# Engineering an antibody Fv against a DUF721 domain protein

The target was a DUF721 domain-containing protein from Hydrocarboniphaga.

Target sequence: MHDDAVSLIGTLRQQPHPLRDLIERAERISALDNALRQWTQEPWFQSIRLANIRGDTVVLFASNAAALVPLRYRQQELLSFLRDSLKLSCTRLETKVRLSVNRRFTRV

Starting Fv, with the heavy chain (HC) and light chain (LC) each numbered sequentially: VH: QVQLVQSGAEVKKPGESVKVSCKASGYTFEFYPIHWVRQAPGQGLEWMGWIIVAFGATQYNEKFKGRVTITADKSTSTAYMELSSLRSEDTAVYYCARFGDSEQYWGQGTTVTVSS VL: DIQMTQSPSSLSASVGDRVTITCKASQNLSGGVAWYQQKPGKAPKLLISSESPQTSGVPSRFSGSGSGTDFTLTISSLQPEDFATYFCQQLMSYDYTFGQGTKVEIK

Structure prediction before any mutation:
Amino acid sequence: MHDDAVSLIGTLRQQPHPLRDLIERAERISALDNALRQWTQEPWFQSIRLANIRGDTVVLFASNAAALVPLRYRQQELLSFLRDSLKLSCTRLETKVRLSVNRRFTRV
Amino acid sequence: QVQLVQSGAEVKKPGESVKVSCKASGYTFEFYPIHWVRQAPGQGLEWMGWIIVAFGATQYNEKFKGRVTITADKSTSTAYMELSSLRSEDTAVYYCARFGDSEQYWGQGTTVTVSS
Amino acid sequence: DIQMTQSPSSLSASVGDRVTITCKASQNLSGGVAWYQQKPGKAPKLLISSESPQTSGVPSRFSGSGSGTDFTLTISSLQPEDFATYFCQQLMSYDYTFGQGTKVEIK
């Protein structure tokens, strides 16, 4: 079986404006999530993923509620990283606990 | 197999620039940042910076501010580190690396010698 | 900036010895440190991230411990392949700060 998922993504990128815009936003969120991975290597941060950006608010998912404690203590440091290193215009973090915050499917 | 292969050794004079390449294979280049770390003879490791390949977004060690430029070419899966205004204390082995949650991959190192 | 200070800078030991290397951070590190092994002419190799071996190939004689500002790498029974330089690395910030290294030599 060939990789129909990769072929579909390629096809969607060549689509008219509305579908292309959706793909570009999803790719932007994924790239920002990968950049977010660089802020700290502490093990608790492996449970934190970027969900969305809404205006001045960065929305995070936490797959483990225990991660909320160190995140709260370092919240202003993370906001500074997002602004200074990732060039985001953000002033707030919103964090939601999700039962399963998975890595993206596929890969190579 | 994930592999990072660096360009060969360089000999430079003070004031010149050096550009080291790091060609990646065995994975999707855009998904992982590339880091640059150097090691002067007999010394410890010194982080120089990283690039998020997907956007070209970079972060640099303040010590090298204004002298280091890290870039990437997605079409050739190659990252570059350029260090300008070289000084004798820039003599070191320069490594590229892909750091991850559980695995790290390092290039073989590139020796840069800066001498008068 | 987080500063990492290792001690000792070098030590001499015999095969079978218990070796302890320490790493002190300039501020509390809630997530611990990583430890690397480097042999001459080779890139560093990650041994331990926090207190766990990072790869399945790391022998059980290597262990990491510590909290706050003080961290220790222990080699319980030194083997011939363990003569190398060891580095700690703080895991807290993105700026990848390493200790200056500890060289373990044959006595």

All structures and outcomes described here were predicted by a model, and none was measured in an experiment.

## Heavy-chain loops H2 and H3

The first variant combined HC W50H with HC D101S and was predicted to bind far worse than the starting design, which remained the baseline. HC W50 in CDR-H2 had rested against target F81, and HC D101 in CDR-H3 against target Q46. The variant could not be placed reliably on the target, so its contacts were unknown. Histidine offers a phenylalanine less hydrophobic surface than tryptophan does, and serine removes a charge, so either swap could have been responsible.

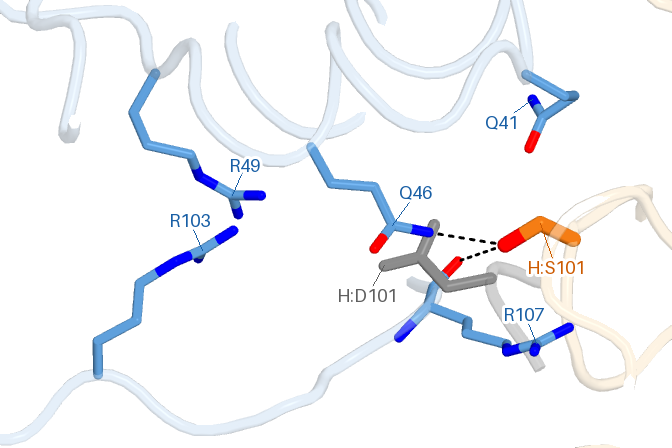
HC D101S is shown near target Q41, Q46 and R49, with the old side chain in gray, the new one in orange and target residues in blue. In every panel, a dashed line is a polar contact in that particular model; the description keeps to bonds found in a majority of the models.

HC I52S together with HC D101T was computed to be unfavorable, and neither was kept. In the baseline, HC I52 lay against A35 on a target helix, a small nonpolar surface that serine would probably cover poorly. Again no dependable pose emerged. Both variants so far had removed the HC D101 carboxylate, but neither isolated its contribution.

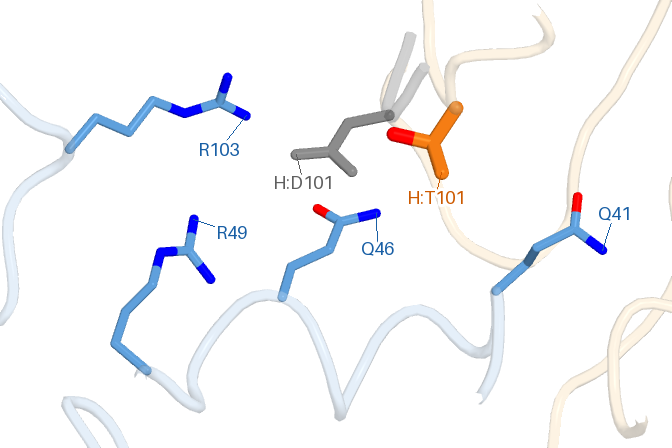
HC D101T is shown near target Q41, Q46 and R49, with the variant laid onto the baseline's pose.

The single swap HC F55Y was predicted to destabilize the complex greatly and was discarded. The CDR-H2 phenylalanine had covered target A31 and L32, whereas the tyrosine variant had no trustworthy binding geometry. Tyrosine differs only by a hydroxyl, which suggested that this nonpolar patch had little tolerance for the added polarity or length.

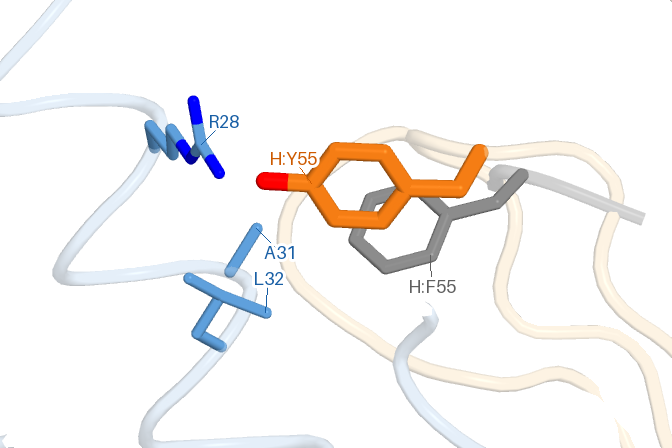
HC F55Y is shown beside target R28, A31 and L32.

## Light-chain loop L3 and the target loop around Q41

LC M92Y and LC Y96L, made together in CDR-L3, were predicted to bind far better. LC M92 had hydrogen-bonded to target T40 and R74 through its backbone. Tyrosine preserved those bonds, while its side chain lay against target R74 and E77 and hydrogen-bonded to both. A ring tipped with a hydroxyl suits such charged residues because it can meet both their aliphatic stems and their polar ends.

LC L96, meanwhile, only grazed target Q41, which the former tyrosine had both contacted closely and hydrogen-bonded. Bonds from LC S30 and G31 to target E42 and from LC Q89 to target Q41 also disappeared, while the HC F99 backbone gained one to target Q38. The new contacts made LC Y92 a plausible source of the gain, but the swaps were not tested apart. Both were carried into the new baseline.

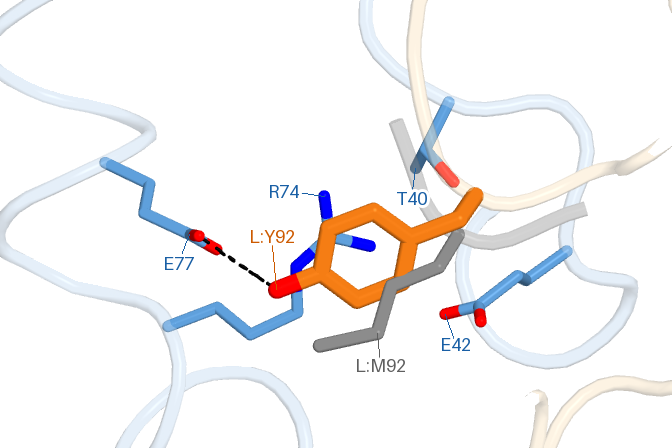
LC M92Y is shown with target T40, E42, R74 and E77.

At the neighboring position, LC S93L was computed to be unfavorable, so serine stayed. It had only brushed target W39, and leucine made similarly marginal contact with target W39, T40 and R74. These contacts did not explain the loss, although a hydrophobic side chain left with little to cover may have been a liability.

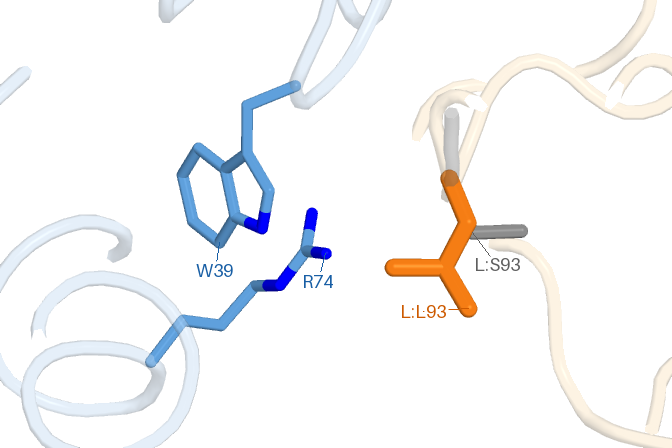
LC S93L is shown near target W39 and R74.

With LC L91N, the Fv was predicted to bind far worse than the baseline. The leucine backbone had hydrogen-bonded to target T40 and to the main chain of target Q41 and E42, and the residue also nestled against the latter pair. Asparagine retained the bonds to T40 and Q41 but lost the packing and the bond to E42. LC S30 regained a bond to target E42, evidently too little to compensate. Leucine, whose side chain probably helped align the two backbones, was retained.

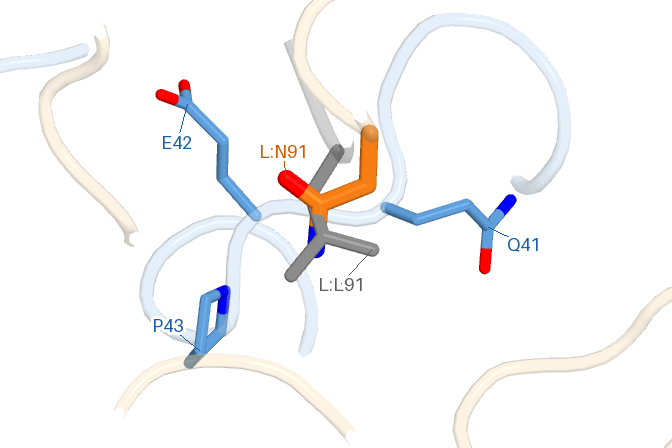
LC L91N is shown beside target Q41, E42 and P43.

Pairing HC E30V with LC L91H was predicted to destabilize the complex, and the baseline stood. HC position 30 in CDR-H1 scarcely reached target A31 with either side chain. LC H91 lost the main-chain bond to target E42, as asparagine had, but still leaned on target Q41. Nearby, LC S30 bonded to target E42, and LC Y92 shifted its packing from target E77 to E42. The surviving Q41 contact might explain why this loss was milder than with asparagine, though the HC swap clouded the comparison.

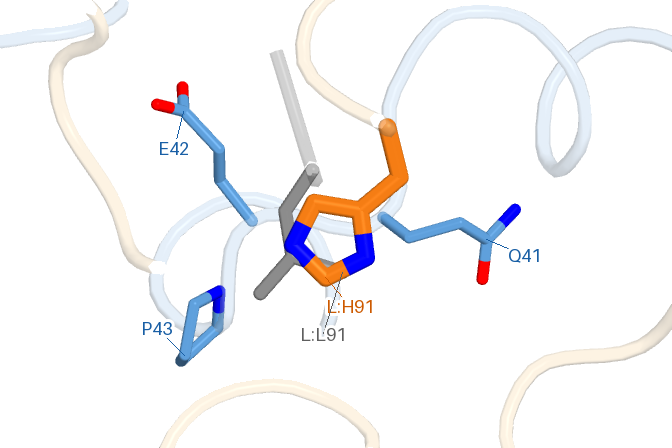
LC L91H is shown beside target Q41, E42 and P43.

## Heavy-chain loop H1 and the helix around N34

HC Y32R was computed to be strongly unfavorable and was not adopted. The tyrosine had lain against target N34 and R107. Arginine instead reached the target's terminal V108, touching it and hydrogen-bonding to its backbone. Several neighbors found new packing, but the HC F31 backbone lost its bond to target N34, HC P33 left target A35, and HC I52 left target L86. A flexible cation appeared to be a poor substitute for a ring beside a target arginine.

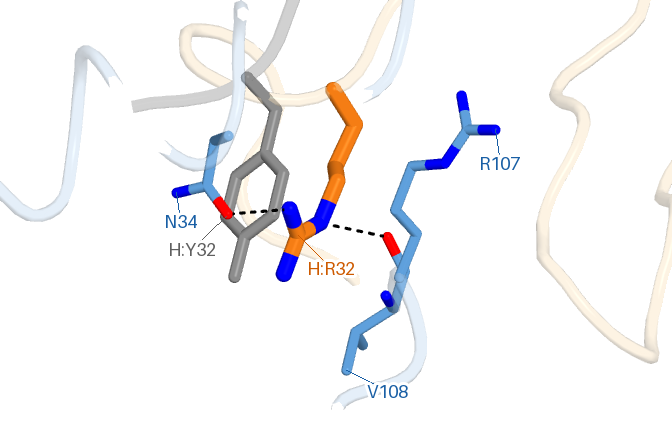
HC Y32R is shown with target N34, R107 and V108.

The adjacent swap, HC P33G, left predicted binding about the same. Proline had sat against target A35 and Q38, whereas glycine offered Q38 a backbone hydrogen bond. The pose shifted: hydrogen bonds from HC F31 to target N34 and from HC H35 to target Q38 were lost, while HC F31, I52 and F55 gained packing. The changes seemed to offset one another, and proline remained in the baseline.

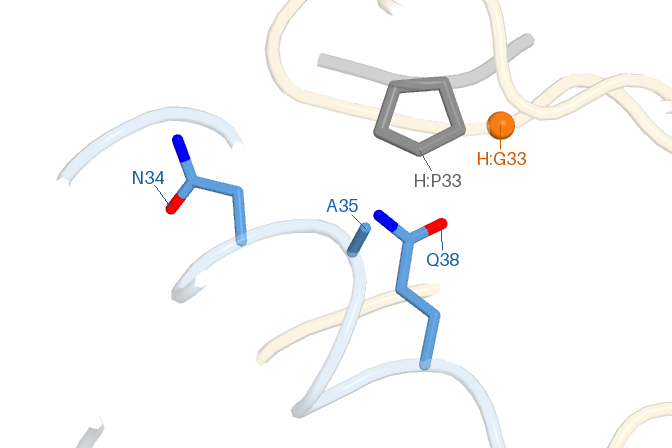
HC P33G is shown near target N34, A35 and Q38.

## Where both chains meet target Q38 and Q41

A variant carrying LC T55E and LC L96S was predicted to bind far worse and was set aside. LC position 55 in CDR-L2 had no persistent target contact before or after the swap. Serine at LC 96 gave up leucine's faint contact with target Q41, and the LC G31 backbone gained a bond to target E42. Such small changes did not account for so large a loss. Position 96 commonly helps the two variable domains pack together, so serine may have weakened that support, but the new charge at LC 55 could also have mattered.

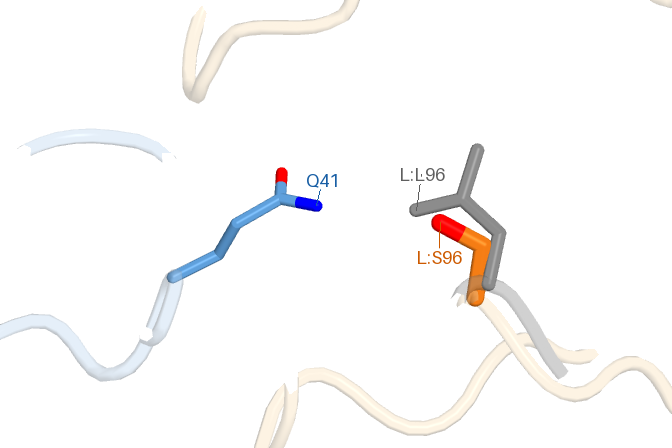
LC L96S is shown near target Q41.

HC I52L combined with HC F99W was computed to be roughly neutral. The pose moved, and HC position 52 exchanged target A35 and L86 for Q38. In CDR-H3, tryptophan hydrogen-bonded to target Q41, replacing the phenylalanine's backbone bond to target Q38. LC Q89 also bonded to target Q41 and HC F55 reached target A35 and L86, but CDR-H1 lost contacts with target N34 and A35. The interface had apparently been rearranged without net gain, and neither swap was carried forward.

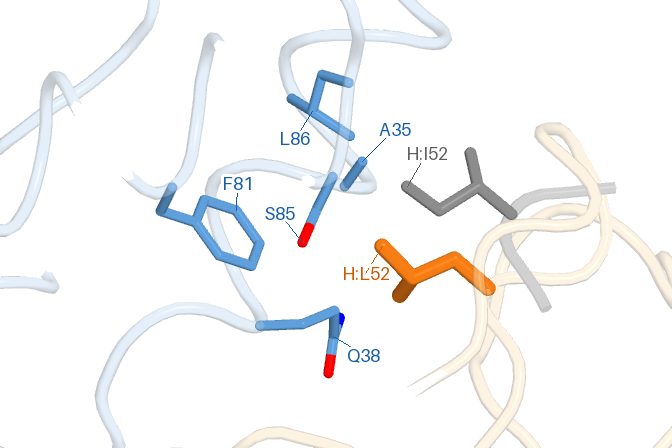
HC I52L is shown among target A35, Q38, F81 and L86.

LC Q89G was predicted to destabilize the complex severely, so glutamine was kept. In the baseline this CDR-L3 residue only skimmed target Q41, and glycine made no lasting contact. The effects appeared elsewhere: HC D101 lost its salt bridge with target R49, and LC L91 no longer pressed against target E42, although LC S30 bonded to that glutamate. The glutamine probably braced the surrounding loops, a role that a residue can play while hardly touching the target.

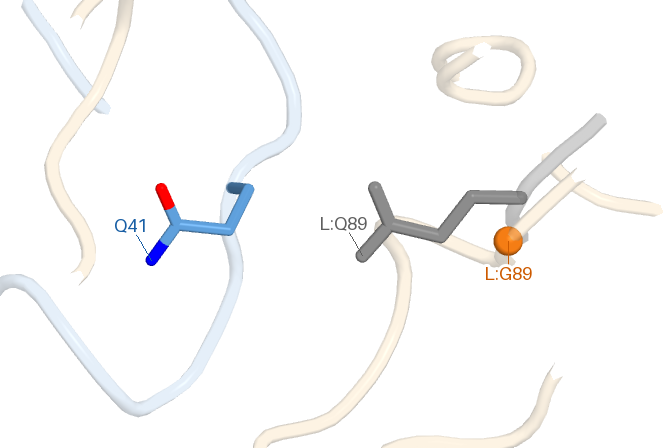
LC Q89G is shown near target Q41.

## The loops facing the target's helices

Computed binding was far worse after the swap HC Y32S, which was not retained. Serine made no sustained contact where tyrosine had met target N34 and R107. HC P33 and I52 again lost their contacts with target A35 and L86, and the HC F99 backbone lost its bond to target Q38. Since a long, charged replacement and a small, polar one had both fared badly, the aromatic ring seemed important for seating the heavy chain.

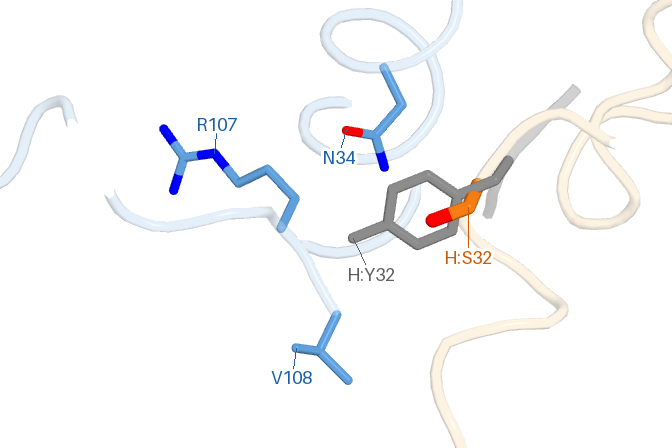
HC Y32S is shown with target N34, R107 and V108.

HC F55L was predicted to stabilize the complex and became part of the baseline. The phenylalanine had by this stage been packing against target L32 alone, whereas leucine touched both target L32 and L86. Its branched aliphatic side chain may have fitted between those leucines more easily than a flat ring. Taken with the earlier tyrosine variant, this suggested a site that favored a compact, nonpolar group.

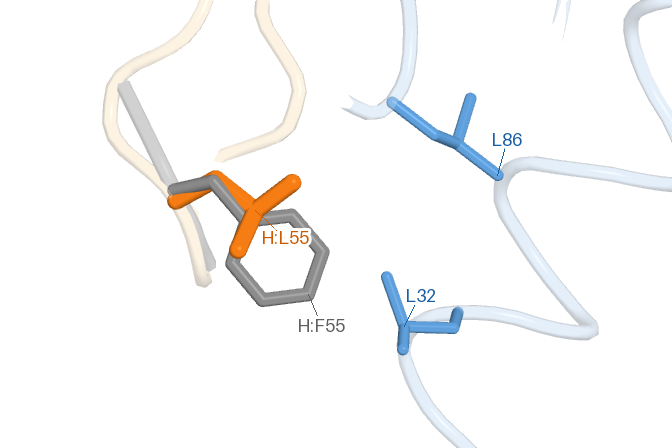
HC F55L is shown beside target L32 and L86.

On this baseline, HC I52L alone was computed to be highly unfavorable. Leucine kept isoleucine's contact with target A35 but traded target L86 for A31. HC L55 likewise left L86 for A31, while HC W50 lost target Q38 and HC P33 lost target A35. Isoleucine was retained, its branching near the backbone apparently better suited to this cluster. The same swap had been tolerated alongside HC F99W when HC 55 was still phenylalanine, so its effect probably depended on those other positions.

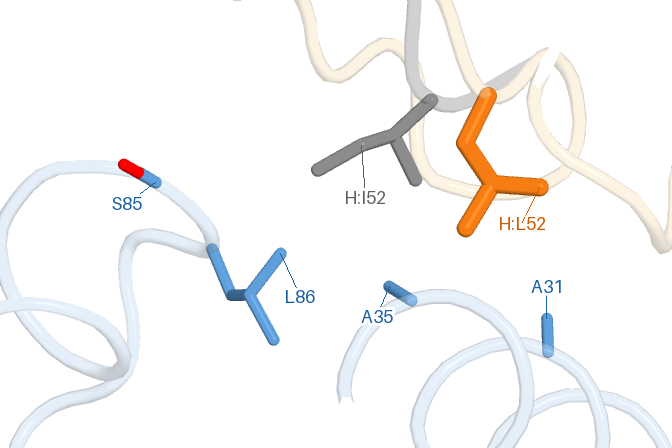
HC I52L is shown among target A31, A35, S85 and L86.

The LC Y94P variant was predicted to bind about as well as the baseline. Proline preserved this CDR-L3 position's packing against target W39 and F81 but lost the main-chain hydrogen bond to W39, as might be expected of a residue with no amide hydrogen. Its rigidity may have made up for the missing bond. Tyrosine stayed in place.

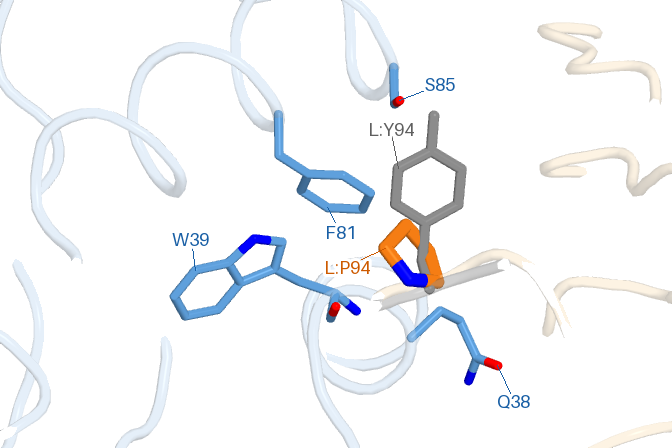
LC Y94P is shown with target Q38, W39, F81 and S85.

Introducing HC A57I and HC G100Y together made little difference to computed stability. In CDR-H2, alanine had touched target K87, while isoleucine met target L86. In CDR-H3, tyrosine reached target N34, R37 and R107, where glycine had made no stable contact. Other packing was redistributed, with HC P33 and I52 leaving target A35 and HC L55 leaving target L86. The added bulk seemed to displace about as much useful contact as it supplied, and the baseline was unchanged.

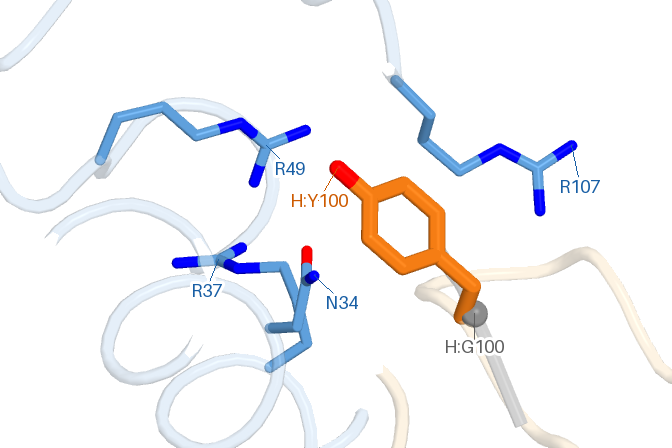
HC G100Y is shown near target N34, R37, R49 and R107.

## The interface as a whole

The best design carried HC F55L, LC M92Y and LC Y96L. It was predicted to bind far better than the starting Fv, with moderate confidence in the modelled interface.

Final sequence: VH: QVQLVQSGAEVKKPGESVKVSCKASGYTFEFYPIHWVRQAPGQGLEWMGWIIVALGATQYNEKFKGRVTITADKSTSTAYMELSSLRSEDTAVYYCARFGDSEQYWGQGTTVTVSS VL: DIQMTQSPSSLSASVGDRVTITCKASQNLSGGVAWYQQKPGKAPKLLISSESPQTSGVPSRFSGSGSGTDFTLTISSLQPEDFATYFCQQLYSYDLTFGQGTKVEIK

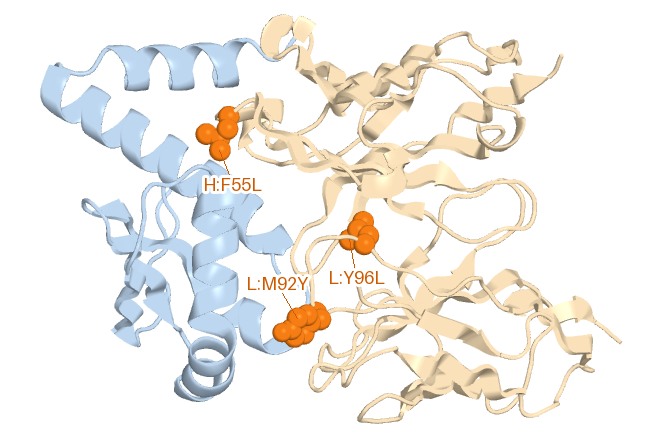
The final complex is shown with the target in pale blue, the Fv in pale orange and the side chains that differ from the start as orange spheres.

On the light chain, the predictions favored a CDR-L3 whose backbone bonded along target W39 to E42. They preferred leucine at LC 91 against target Q41 and E42, and tyrosine at LC 92 against target R74 and E77, the latter introduced together with leucine at LC 96. Either tyrosine or proline at LC 94 could cover target W39 and F81. Glutamine at LC 89 was favored over glycine despite its slight direct contact.

On the heavy chain, they favored tyrosine at HC 32 beside target N34 and closely fitted aliphatic residues, HC I52 and L55, over target L32, A35 and L86. The best design also kept HC W50 against target Q38 and F81, hydrogen bonds from HC H35 and Q59 to target Q38 and S85, and salt bridges from HC D101 to target R37 and R49.

The predictions argued against tyrosine at HC 55, arginine or serine at HC 32, polar residues at LC 91, leucine at LC 93, and leucine at HC 52 beside HC L55. Replacing HC W50 or D101 and placing serine at HC 52 or LC 96 were also disfavored, although only in paired swaps.